The target was the bacterial putative septation protein SpoVG: MEVTEVKVFPVQEDRLKAYVTITFDHCFVVRDLKVISGNNGLFVAMPSKKRKDGTYRDMAHPLNNETRQMIESKVLEEYQKEIQKKL

The starting binder was a 93-residue minibinder: GSKEMAKRLAKGFLKYRLKAESLDKESYDEKNKNYDINFTFKGKRFELGIDLNQKFAYLRSLDDPNIQKVADKDEDDSEEDFIENFFDAILNQ

Folding the sequences together gives this model.
Amino acid sequence: MEVTEVKVFPVQEDRLKAYVTITFDHCFVVRDLKVISGNNGLFVAMPSKKRKDGTYRDMAHPLNNETRQMIESKVLEEYQKEIQKKL
Amino acid sequence: GSKEMAKRLAKGFLKYRLKAESLDKESYDEKNKNYDINFTFKGKRFELGIDLNQKFAYLRSLDDPNIQKVADKDEDDSEEDFIENFFDAILNQ
Repeated sequence: MEVTEVKVFPVQEDRLKAYVTITFDHCFVVRDLKVISGNNGLFVAMPSKKRKDGTYRDMAHPLNNETRQMIESKVLEEYQKEIQKKL
Repeated sequence: GSKEMAKRLAKGFLKYRLKAESLDKESYDEKNKNYDINFTFKGKRFELGIDLNQKFAYLRSLDDPNIQKVADKDEDDSEEDFIENFFDAILNQ
């Protein structure tokens, strides 16, 4: 399973930097990932929703560290390219 | 103001509800109404951030990348309710 497309939608703000859509294997789309500037640098948050009972549940998430790191690397790489285009 | 509220609620939560082992580096930015604090809990390092200008909050572990939680503020929630609901969600994990 590989990331085959990353679409980055930058926000001109300090902390939440972008919304992201990713496509896996040309055939499966995950929307509403976020690029966030944390205290220790940029990271990528999985899409989540607040449920009626007050809990937050990921709409999609990686099941292992290798996949999480691969997604994060590809998203952050594309984010850097995108901000160079828009700035 | 709102930044002092976020700081007070976060430190109270970490000290008295979550019972973090240590509170580490903290920072806040009055201009952007955000507050961040690093802390240690159960032997792992964490970041907690609250951004009232962009209306979201996050928690992540620096030692376990599978531990993260991000929440957007609902427009119908007050800032205080948003923060408390996010903290309640953390405790339920």

The site spanned the target's strands, including I36, F43 and Y56, its loops around R15 and N39, and a helix carrying N65 and R68. All structures and outcomes here were computed predictions, and none came from an assay. Each step edited the best design so far. Edited residues always belong to the binder, and their contact partners to the target.

The first step combined F56Y, L62T and A71Y. Binder F56 had rested against the target's R15, L16 and I36, L62 against N40, and A71 against target Y56. Predicted binding was greatly reduced, and the edits were dropped. No reliable model of the complex emerged to show which was responsible.

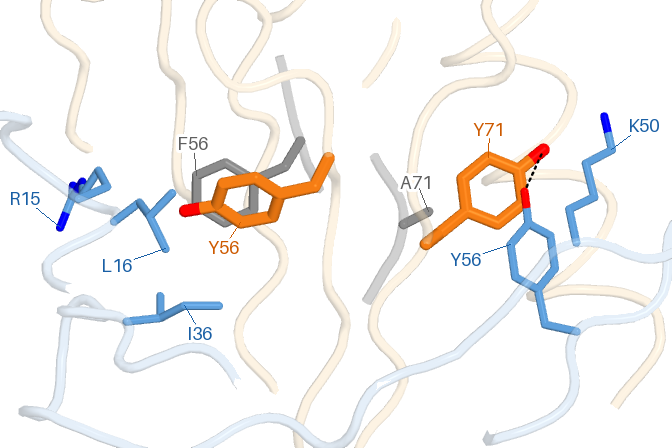
F56Y and A71Y are shown with target R15, L16, I36 and Y56, with old side chains in gray, new ones in orange and target residues in blue. In every panel, a dashed line is a polar contact in that particular model; the text follows the consensus of the predictions, so the two can differ.

Next came N66M and A71V. N66, in a binder loop, had hydrogen-bonded to the target's N65 and R68, while A71 touched Y56. This was a better predicted binder, and both edits were kept. M66 lay along L63, N64, N65 and R68, V71 still met Y56, and binder Q68 gained contact with F43. Larger nonpolar side chains may have covered more surface, though neither edit was tested alone.

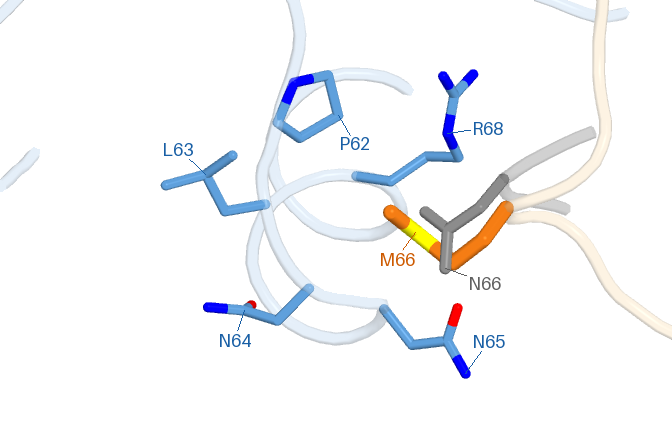
N66M is shown beside target P62 through N65 and R68.

Step three paired two strand edits, E47Y and F56S. E47 had hydrogen-bonded to the backbone of target N39 and N40, and F56 had covered R15, L16 and I36. Predicted binding was reduced, so neither stayed. Y47 reached F43 but lacked the backbone bonds, and S56 only grazed K34. Binder Q54 also lost its backbone bonds to the target. The new aromatic contact probably could not repay these losses.

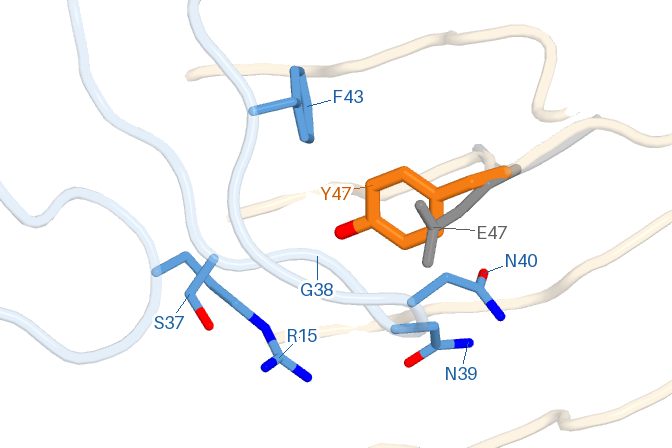
E47Y appears with target G38, N39, N40 and F43.

E47K and Y58N followed. E47 had held the target's N39 loop, while Y58 hydrogen-bonded to R15 and leaned on F43. The result, a much poorer predicted binder, was discarded. Its placement was uncertain, but lysine cannot accept hydrogen bonds as glutamate does, and asparagine offers far less surface than tyrosine, so either could have mattered.

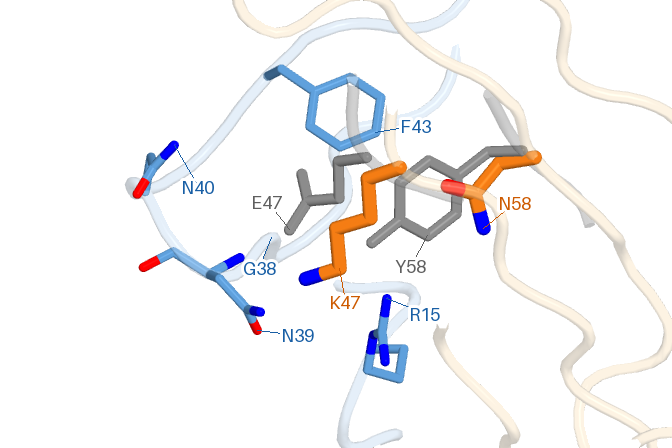
E47K and Y58N are drawn with target R15, N39, N40 and F43.

Step five tried Q54W and F56I. Q54, in a loop, had touched target E13 and L16 and hydrogen-bonded to the backbone of R15 and L16, beside the patch under F56. With predicted binding reduced, the pair was set aside. W54 found no lasting contact, and I56 retained only R15, suggesting a looser hold on that loop.

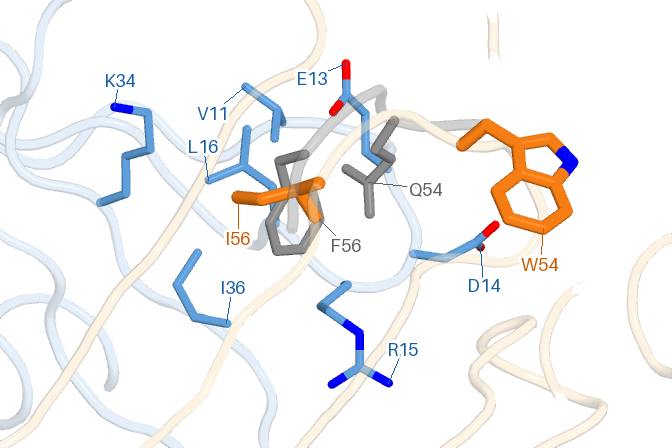
Q54W and F56I appear with target E13, R15, L16 and I36.

Then came Q54M and N85T. Q54 had gripped the target's R15 loop, whereas N85, on a helix, only brushed K50 and Y56. This made a poorer predicted binder and was not kept. There was no dependable structure to inspect, though methionine's inability to reproduce an amide's hydrogen bonds was a plausible cause.

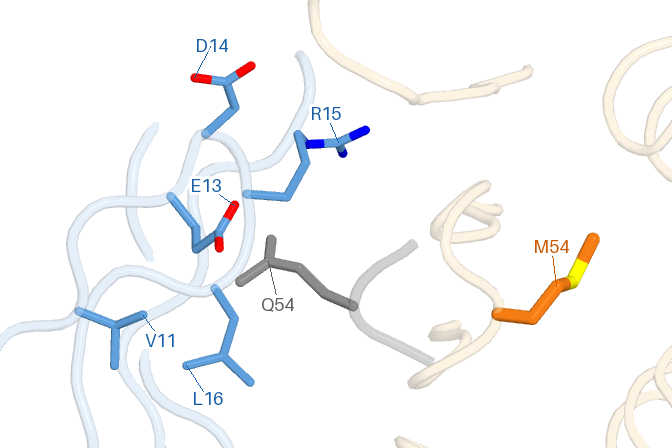
Q54M, with the variant laid onto the earlier design's pose, is shown near target E13, R15 and L16.

Step seven placed N34W and N38L on one strand. N34 had scarcely reached target R15, and N38 had hydrogen-bonded to N39 and N40. Predicted binding was essentially unchanged, and the best design so far stood. W34 lay against D14 and R15 and hydrogen-bonded to D14, while L38 gave up the asparagine's bonds. A gain at one loop may have offset a loss at the other.

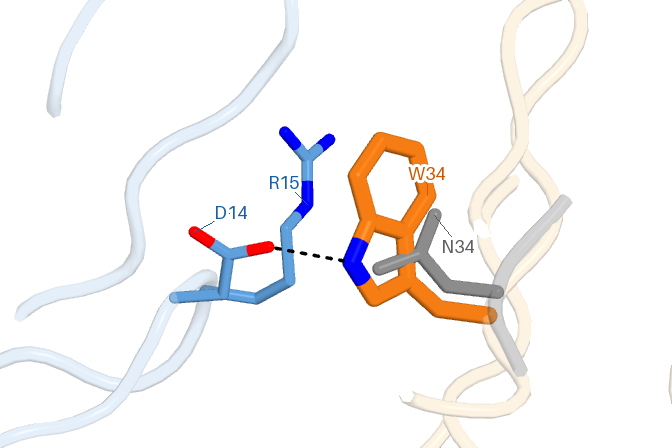
N34W is shown with target D14 and R15.

Step eight brought N53Y, M66Q and N85R. N53 had grazed target E13, M66 had lain along L63 through N65 and R68, and N85 had brushed K50 and Y56. Predicted binding improved, and all three were carried forward. Q66 kept most of that packing and added hydrogen bonds to R68 and the backbone of P62. Y53 still hardly met E13, while R85 touched target G54 but sat near the similarly charged K50. Glutamine's mix of reach and polarity was a possible explanation, though its effect was not isolated.

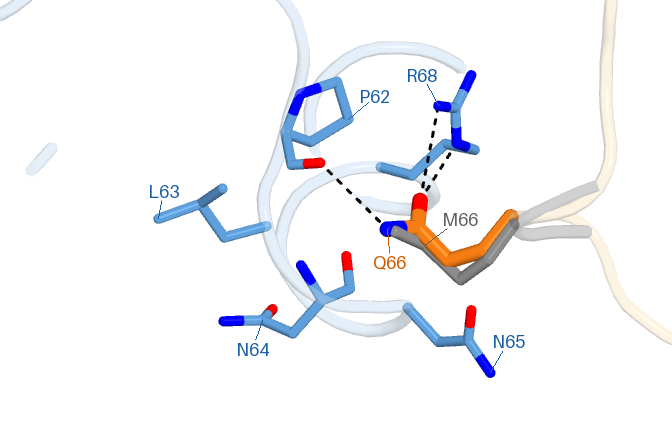
M66Q appears with target P62 through N65 and R68.

The next edits were Q54V and Q66M. Q54 had bonded to the backbone of target R15 and L16, and Q66 to P62 and R68. A far poorer predicted binder resulted, and it was dropped. Both replacements kept surface contact without those hydrogen bonds, and binder F56 slipped off L16. Since methionine had served at 66 earlier, suspicion fell more on valine.

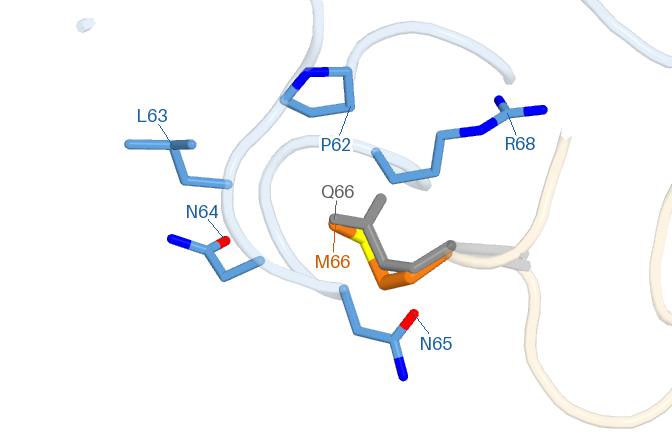
Q66M is drawn beside target P62 through N65 and R68.

Step ten combined N34I and Y53N, at positions that had only skimmed target R15 and E13, respectively. Predicted binding was sharply reduced, and neither was retained. I34 settled against R15, N53 had no stable partner, and binder Q68 traded its hydrogen bond to target R68 for packing. These modest shifts did not explain so large a loss.

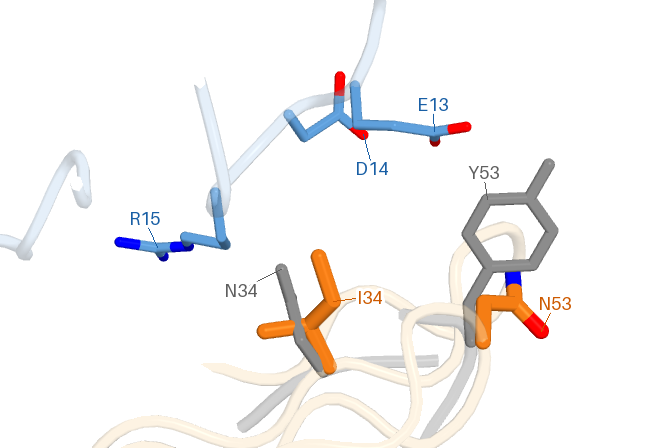
N34I and Y53N are shown with target E13, D14 and R15.

F56D and R60H came next. F56 had covered the target's R15, L16 and I36, while R60 lay on F43 and bonded to the backbone of G41. The variant was a much poorer predicted binder and was discarded. It could not be placed reliably, but a charge beside leucine and isoleucine was probably costly, and histidine may have lacked arginine's reach.

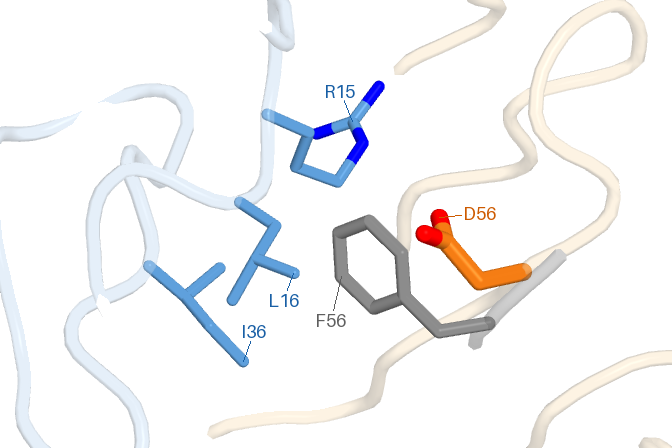
F56D appears with target R15, L16 and I36.

Step twelve made D36S, Q54V and E79D. D36 had formed a salt bridge with target R15, Q54 had held the backbone there, and E79 had no regular partner. Predicted binding was greatly reduced, so the set was dropped. S36 hydrogen-bonded to R15 and N39, while V54 again touched E13 and L16 without the backbone bonds. Their absence seemed the likeliest cause.

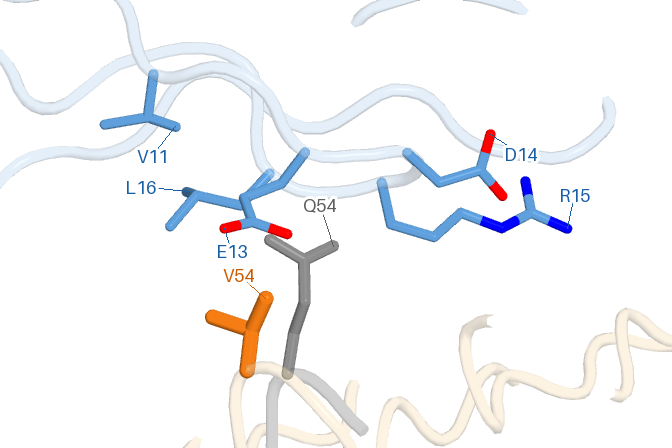
Q54V is shown with target V11 and E13 through L16.

Step thirteen joined Y53K, F56W and V70H. Y53 had grazed target E13, F56 had covered R15, L16 and I36, and V70 had rested on I36 and A45. This gave a far poorer predicted binder, which was not kept. K53 made no lasting contact, W56 missed L16, H70 extended to K34, and binder Q54 lost its bond to R15's backbone. Bulkier rings around I36 may have disturbed the fit.

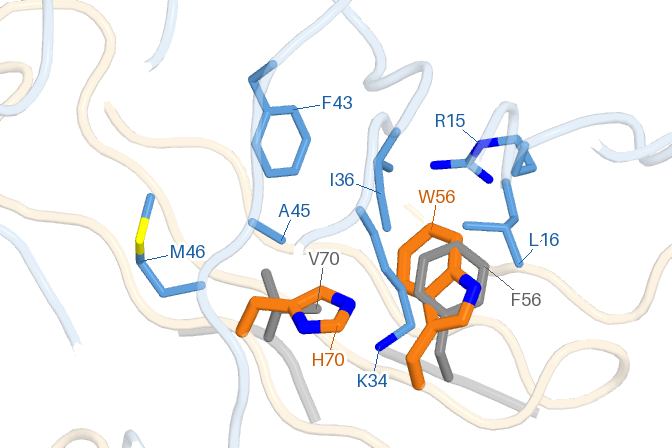
V70H and F56W are drawn with target R15, L16, K34, I36 and A45.

Q54R and D74Y then altered two loop positions. Q54 had bonded to the target's R15 loop, and D74 had formed a salt bridge with K50. Predicted binding was reduced by a wide margin, and both were rejected. No trustworthy structure resulted, but a positive charge near R15 and the removal of a negative one near K50 could each have hurt.

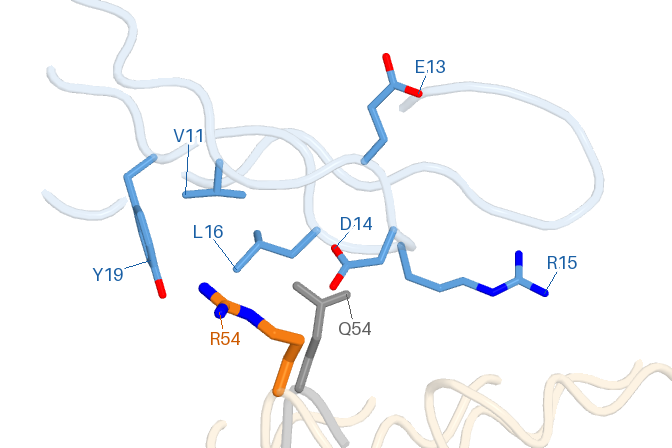
Q54R appears near target E13, R15, L16 and Y19.

Step fifteen shortened two strand residues through K69G and D72S. K69 had hydrogen-bonded to the backbone of target Y56, and D72 had paired with K34. The design was a poorer predicted binder and was set aside. G69 lost contact, and S72 merely brushed Y56. The missing polar links probably mattered, and glycine may also have loosened the strand.

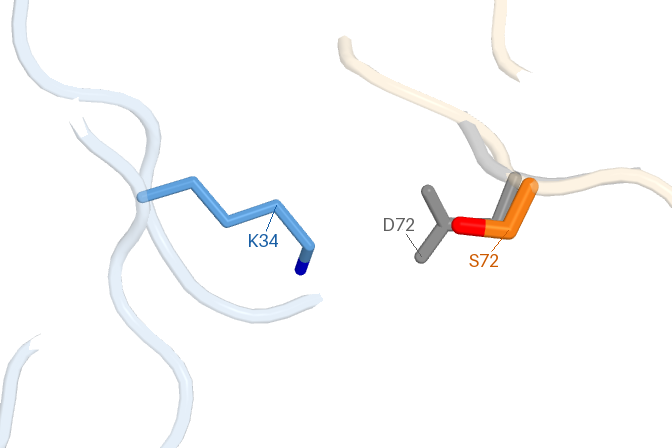
D72S is shown with target K34.

Step sixteen introduced D24S and D36S. D24 had no consistent contact, while D36 had paired with target R15 and touched N39. Predicted binding improved, and both were kept. S24 remained unengaged, S36 hydrogen-bonded to R15 and N39, and binder K25 and E47 gained bonds to the N39 loop. This network may have outweighed the salt bridge, although D24S could have contributed. The result also pointed away from D36S as the trouble in step twelve.

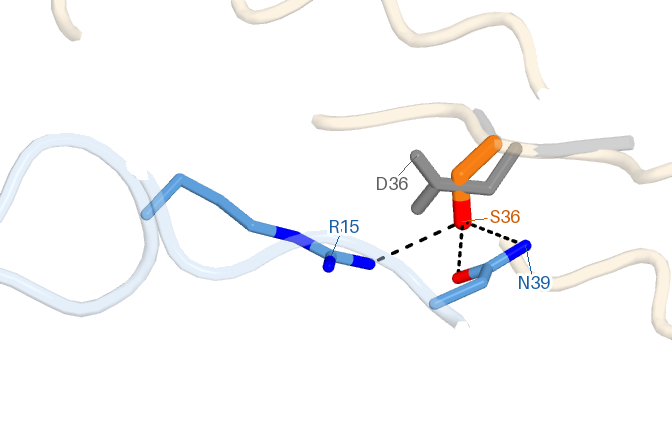
D36S appears with target R15 and N39.

The overall best design, a far better predicted binder than the start, carried D24S, D36S, N53Y, N66Q, A71V and N85R: GSKEMAKRLAKGFLKYRLKAESLSKESYDEKNKNYSINFTFKGKRFELGIDLYQKFAYLRSLDDPQIQKVVDKDEDDSEEDFIERFFDAILNQ

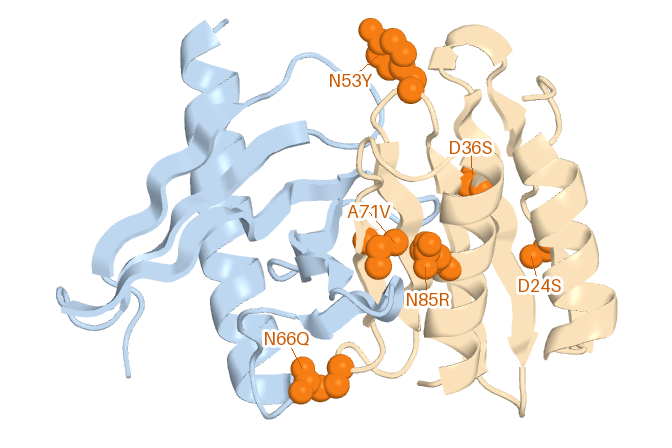
The final complex is shown with the target in pale blue, the binder in pale orange and side chains that differ from the start as orange spheres.

For this target, the predictions favored well-fitted packing surrounded by hydrogen bonds, although every lesson came from grouped edits. Binder F56, Y58 and V70 covered the target's L16, I36 and F43, with V71 against Y56. Around them, the preferred residues were glutamine at 54 for the backbone of the R15 loop, serine at 36 and glutamate at 47 for the N39 loop, and glutamine at 66 for P62 and R68. Aspartates at 72 and 74 met the target's K34 and K50. The changes to avoid were removing those acids or replacing binder E47, Q54 or F56, since every variant that did so was a poorer predicted binder, even when F56 became another aromatic.